The binder covers a mostly helical surface of a DUF7673 domain-containing protein from Pseudomonas, where leucines and isoleucines lie among charged side chains.

Target sequence: MTFSRLKSDDFLGAGCGEVSAGVDDNMTWALRTLIITAIEEGPHSEAAACFLLAWYDADTHGGFSLQQLWSMDDKLLSAVRLVFHWLGERKVRPEDLGLELAFKIIGRRQTP

Starting binder: EEEAKELIKEIKREMKKSKNPEERKAFQEFMEELEKGSPFEGPDKFFEVLQKSGNKKLAILMINLIVVIYEIRNKKQ

At the start, the binder's fourth helix lies across target Ile35, Ile36, Ile39, Leu99, Leu101, Ala102 and Ile105, while its third helix meets target Arg32. All structures and outcomes here are computed from models of the interface, not measured. Each variant is compared with the template, the best design up to that point.

## Variant 1

I8A+F47L+I60T comes out far behind in the prediction. No reliable pose is found. In the template, binder Phe47 rests on target Arg32 and binder Ile60 on target Leu99, while binder Ile8 has no steady target contact. A polar threonine may suit the leucine poorly, or alanine may weaken the binder's own packing.

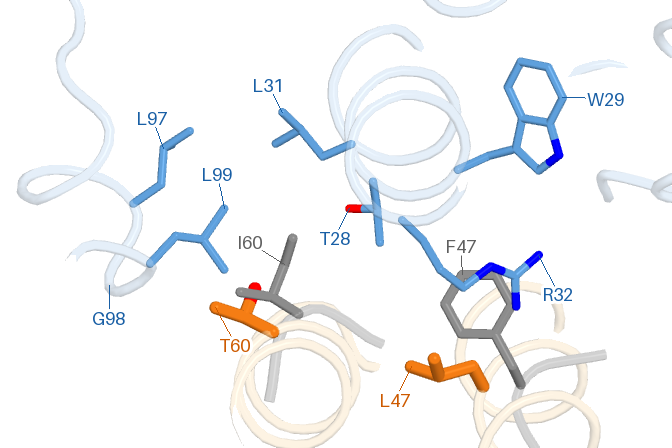
I60T and F47L near target Arg32 and Leu99, with old side chains gray, new ones orange and target residues blue. The close-ups each come from a single predicted structure, whose polar contacts are dashed; the description keeps to bonds found in a majority of the models.

## Variant 2

D44H+F47L+I60A is favored by the calculation. Binder position 44 trades its salt bridge with target Arg32 for histidine packing on target Ile36. The smaller binder Leu47 and Ala60 still reach target Arg32 and Leu99, respectively. Binder Gln51 shifts its hydrogen bond from the target's Asp25 backbone to Arg32, and binder Asn64 moves its packing from target Leu99 to Leu101, which binder Glu3 releases.

Smaller side chains may let the helices settle closer, though no swap can be credited alone. This becomes the template.

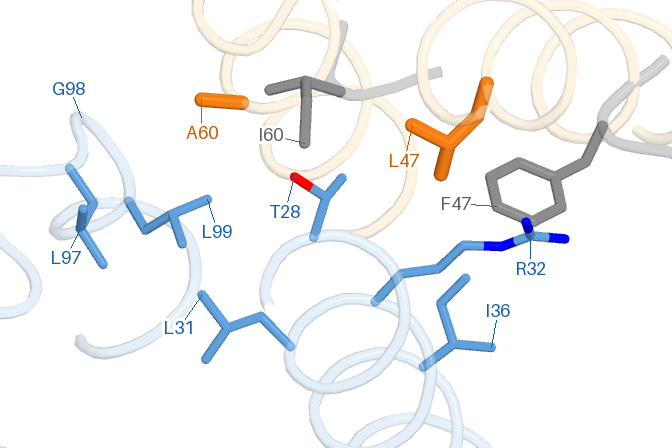
I60A and F47L with target Arg32, Ile36 and Leu99.

## Variant 3

K17R+I63R+E71L is strongly disfavored. The model cannot place the binder with confidence. Binder Ile63 had nestled against target Arg32, Ile35 and Leu99, where arginine would bring positive charge into a greasy site beside another arginine. Leucine also rules out binder Glu71's salt bridge to target Arg108, while K17R keeps a positive charge near target Arg5.

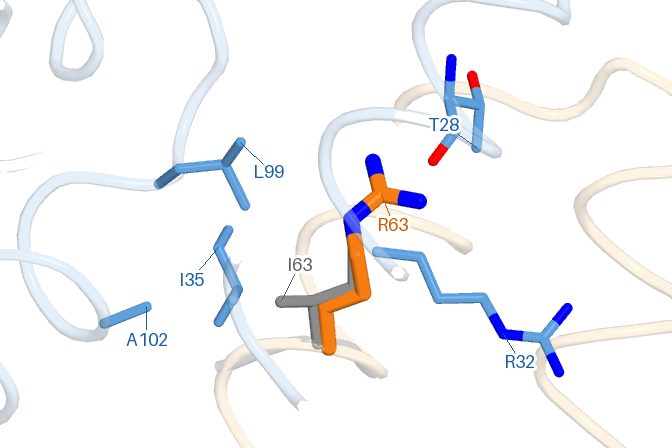
I63R laid onto the template's pose, among target Arg32, Ile35 and Leu99.

## Variant 4

With Y70V, predicted binding is essentially unchanged. Binder Tyr70 leans on target Ile39 and Glu40, and valine keeps only the Ile39 contact. The ring apparently adds little. The template stays.

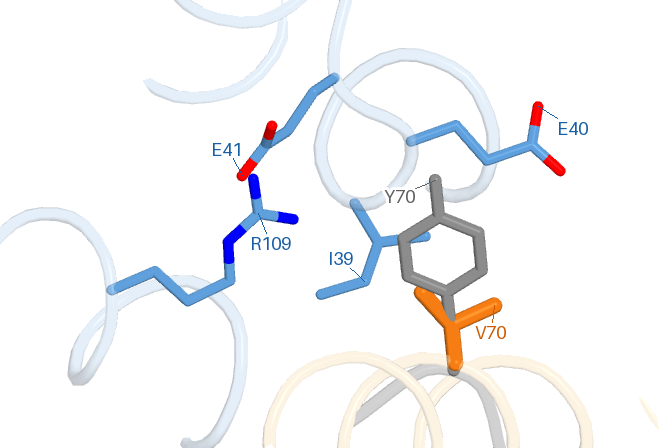
Y70V beside target Ile39 and Glu40.

## Variant 5

L47N is computed to be unfavorable. Binder Leu47 packs on target Arg32, which asparagine hardly reaches. Binder Gln51 also loses its hydrogen bond to that arginine and its packing on target Trp29, and binder Ile63 slips off Arg32. Arginine has a long hydrocarbon stem, and nonpolar support at position 47 probably holds it in place for its other partners.

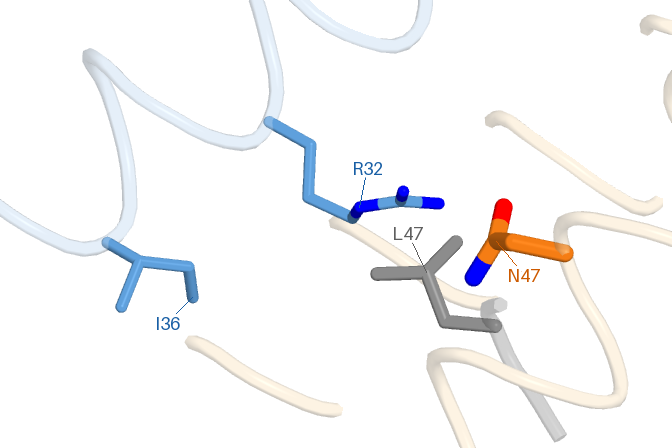
L47N with target Arg32 and Ile36.

## Variant 6

Y70A comes out about level with the template. Even alanine still touches target Ile39, and losing the contact with target Glu40 again has no clear cost. Binder position 70 seems tolerant of small side chains, but the swap is not kept.

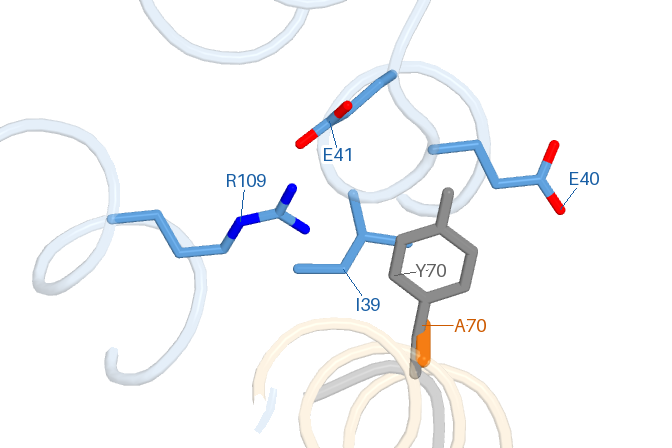
Y70A next to target Ile39 and Glu40.

## Variant 7

For E48Q+I63L+E71L, predicted binding is sharply reduced. No dependable pose emerges. The swaps remove the charges that pair binder Glu48 with target Arg32 and binder Glu71 with target Arg108. Leucine keeps binder position 63 hydrophobic but branches differently, so shape could matter too.

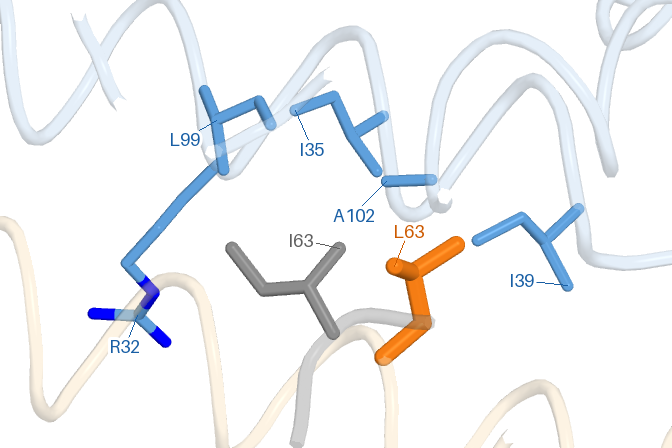
I63L among target Arg32, Ile35 and Leu99.

## Variant 8

Q51M+Y70M+E71L falls far behind in the prediction. Its placement on the target is uncertain. Methionine cannot reproduce binder Gln51's hydrogen bond to target Arg32, and binder position 71 again loses its charge. Since binder position 70 has tolerated other swaps, those polar losses are the likelier causes.

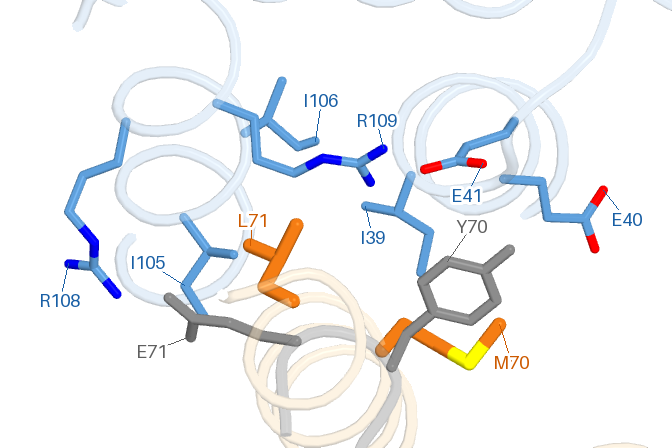
Y70M and E71L laid onto the template's pose, near target Ile39, Ile105 and Arg108.

## Variant 9

Q51M+K52M+N74D leaves predicted binding about the same. Binder Met51 keeps the packing on target Thr28 and Trp29 and leans on Arg32 instead of hydrogen bonding to it. Binder Asp74 forms a salt bridge with target Arg109, which asparagine only grazed. Binder position 52 stays off the interface, and binder Glu3 regains target Leu101.

Gains and losses may cancel, and the template stays. Methionine at 51 is evidently compatible with a pose, which points toward E71L in variant 8.

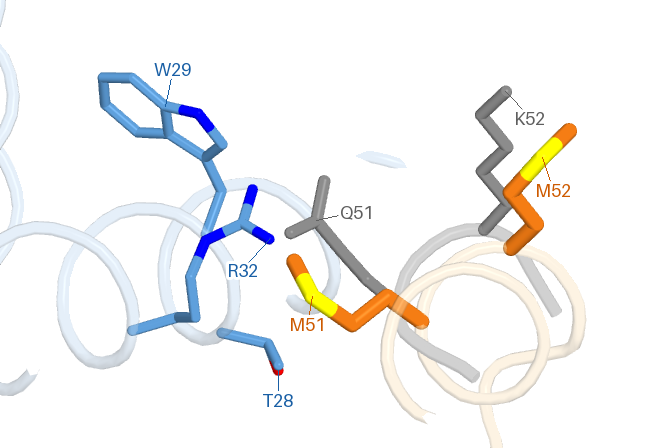
Q51M and K52M with target Thr28, Trp29 and Arg32.

## Variant 10

E48D+Y70V+N74D comes out ahead in the prediction. The shorter binder Asp48 retains the salt bridge to target Arg32, and the backbone of binder His44 gains a hydrogen bond to that arginine. Binder Val70 packs on target Ile39, while binder Asp74 pairs with target Arg109.

Y70V alone was neutral, so the aspartates, or their combination with it, plausibly supply the gain. All three swaps enter the template.

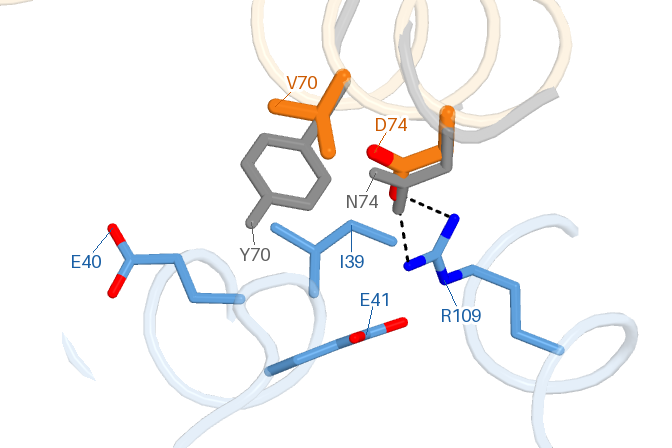
Y70V and N74D near target Ile39 and Arg109.

## Variant 11

The calculation heavily disfavors H44Y+I63D+I66Y. It yields no trustworthy pose. Binder His44 and Ile66 both rested on target Ile36, and tyrosines may crowd that spot. Aspartate at binder position 63 could in principle pair with target Arg32, but burying its charge against target Ile35 and Leu99 is probably costly.

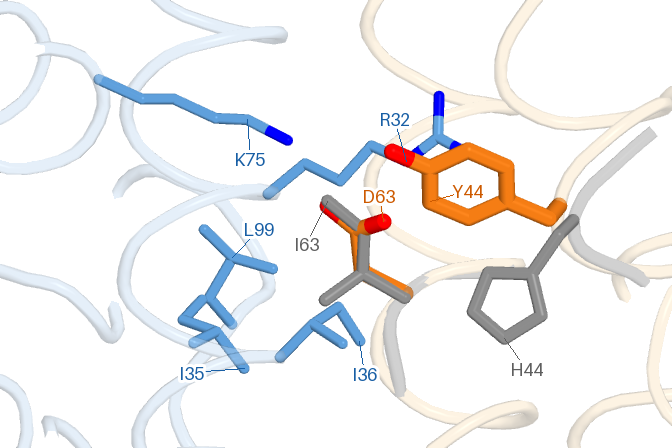
I63D and H44Y laid onto the template's pose, near target Arg32, Ile35, Ile36 and Leu99.

## Variant 12

With I72E, predicted binding is improved. Neither side chain at binder position 72 makes steady contact with the target, and neighboring Glu71 loses its salt bridge to target Arg108, so the contacts do not explain the gain. This is the new template, in which binder Glu71 pairs with target Arg109.

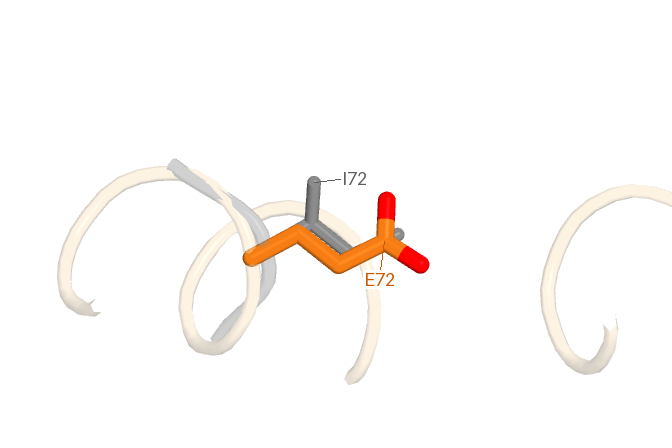
I72E, with no target residue close enough to be drawn.

## Variant 13

G54N+N64F+V68M is computed to be very unfavorable. The binder has no confidently modelled position. Binder Asn64 had hydrogen bonded to the backbone of target Gly98 and Ala102, which a phenylalanine side chain cannot do. Both it and binder Val68 lay against target Leu101, where larger replacements may not fit. Binder Gly54, in a loop, only brushed target Asp25.

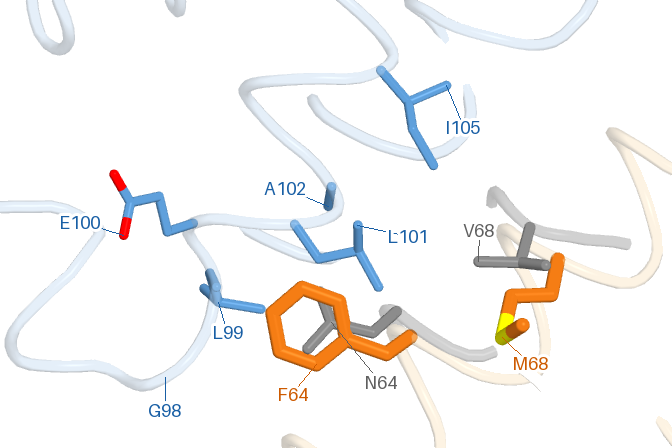
N64F and V68M laid onto the template's pose, near target Gly98, Leu101 and Ala102.

## Variant 14

E3D+F30Y+F40K makes no clear difference to predicted binding. Binder position 3 gives up a marginal touch on target Leu101, and binder positions 30 and 40 have no steady target contact before or after. The template is retained.

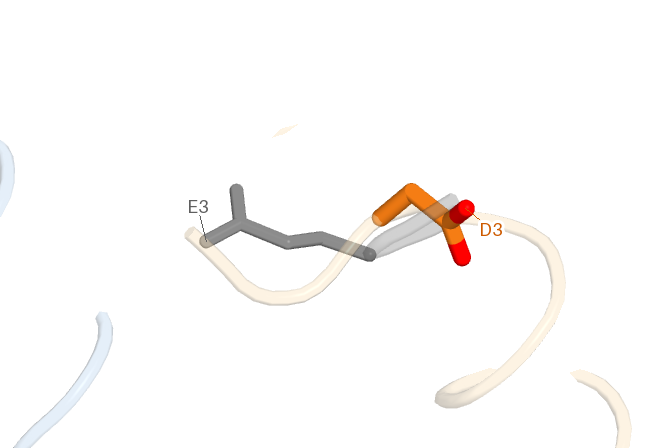
E3D with the old binder laid onto the new pose, and no target residue close enough to be drawn.

## Variant 15

E3M+L47I+E71L lands far behind in the prediction. Binder Met3 still only skims target Leu101, and binder Ile47 still packs on target Arg32. Binder Leu71 keeps target Ile105 but loses both the packing and the salt bridge with Arg109, while binder Val68 comes off target Leu101.

Every variant carrying E71L has fared much worse, which suggests the acid matters, although this swap is never tested alone.

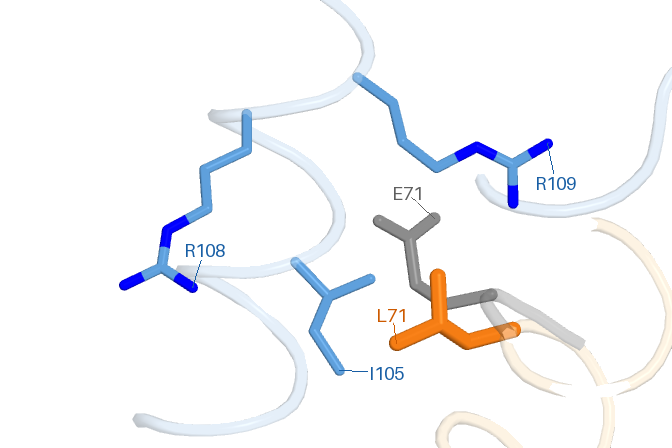
E71L with target Ile105, Arg108 and Arg109.

## Variant 16

Predicted binding is reduced by E3K+D48A+K56I. Binder Ala48 loses the salt bridge to target Arg32, and binder His44's backbone hydrogen bond goes too. Binder Ile56 still packs on target Asp24 but lacks lysine's charge pairing. Binder Lys3 has no steady contact, and binder Glu71 switches from target Arg109 to Arg108. The lost charge pairs are the likely cost.

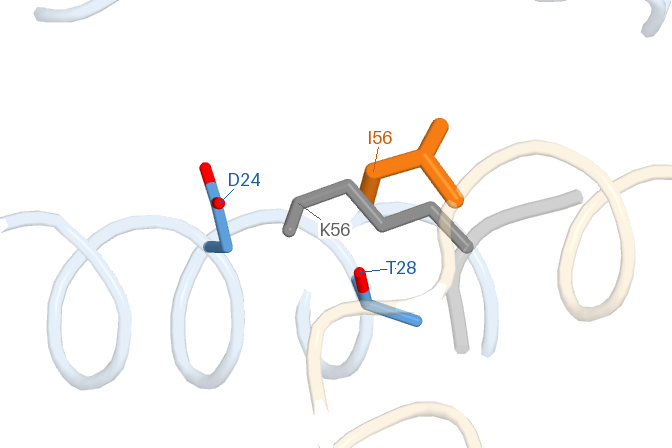
K56I beside target Asp24 and Thr28.

## Variant 17

E3D+I66T+D74S is disfavored by the calculation. Binder Ser74 scarcely reaches target Arg109, where aspartate made a salt bridge. Binder Thr66 still meets target Ile36, with a less hydrophobic side chain. A new salt bridge from binder Lys56 to target Asp25 does not compensate. E3D again loses only a faint contact and appeared in a neutral variant, so the other swaps are likelier causes.

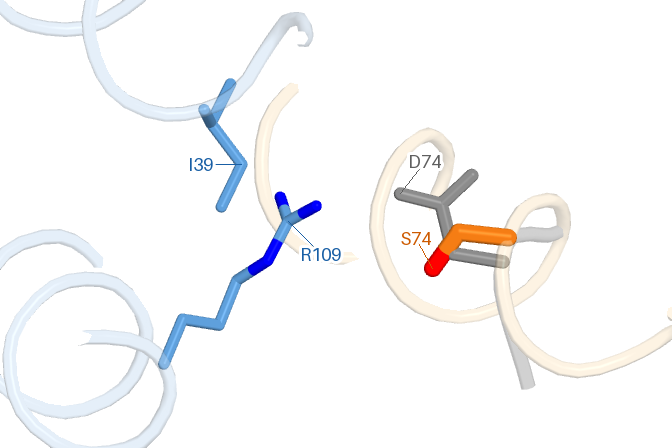
D74S with target Ile39 and Arg109.

## What the target wants

The best design is variant 12, which carries D44H+F47L+E48D+I60A+Y70V+I72E+N74D. It comes out far ahead of the start in the prediction, with a confidently modelled interface.

Final binder: EEEAKELIKEIKREMKKSKNPEERKAFQEFMEELEKGSPFEGPHKFLDVLQKSGNKKLAALMINLIVVIVEERDKKQ

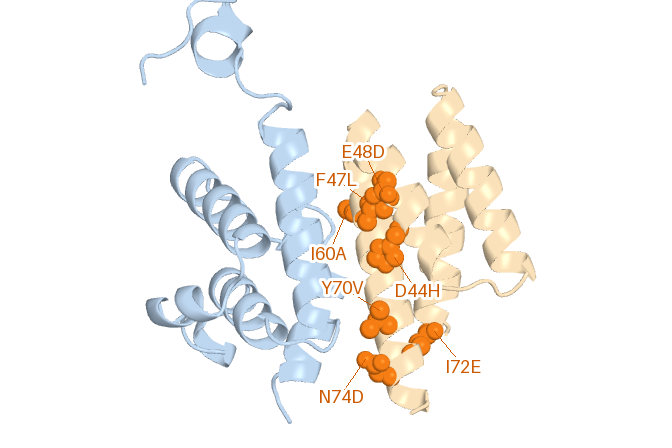
The whole final complex, with the target pale blue, the binder pale orange and side chains that differ from the start as orange spheres.

The predictions favor a compact hydrophobic center. Binder Ile63, Ile66, Val67 and Val68 cover the target's isoleucines and leucines, with small residues sufficient at binder positions 60 and 70. Binder Asn64 adds hydrogen bonds to the target backbone.

Target Arg32 appears to want both packing and polar partners: binder Leu47 against it, an acid at 48, and hydrogen bonds from Gln51 and the backbone of His44, whose side chain covers target Ile36. At the edges, the calculation favors complementary charges, with binder Lys56 facing target Asp24 and binder Glu71 and Asp74 facing target Arg109. Binder Glu72 is favored without any direct contact.

The predictions argue against asparagine at binder position 47. Less firmly, because these swaps came in groups, they also argue against charge at 63, bulky aromatics at 44, 64 and 66, and removing the charges at 48, 56, 71 and 74.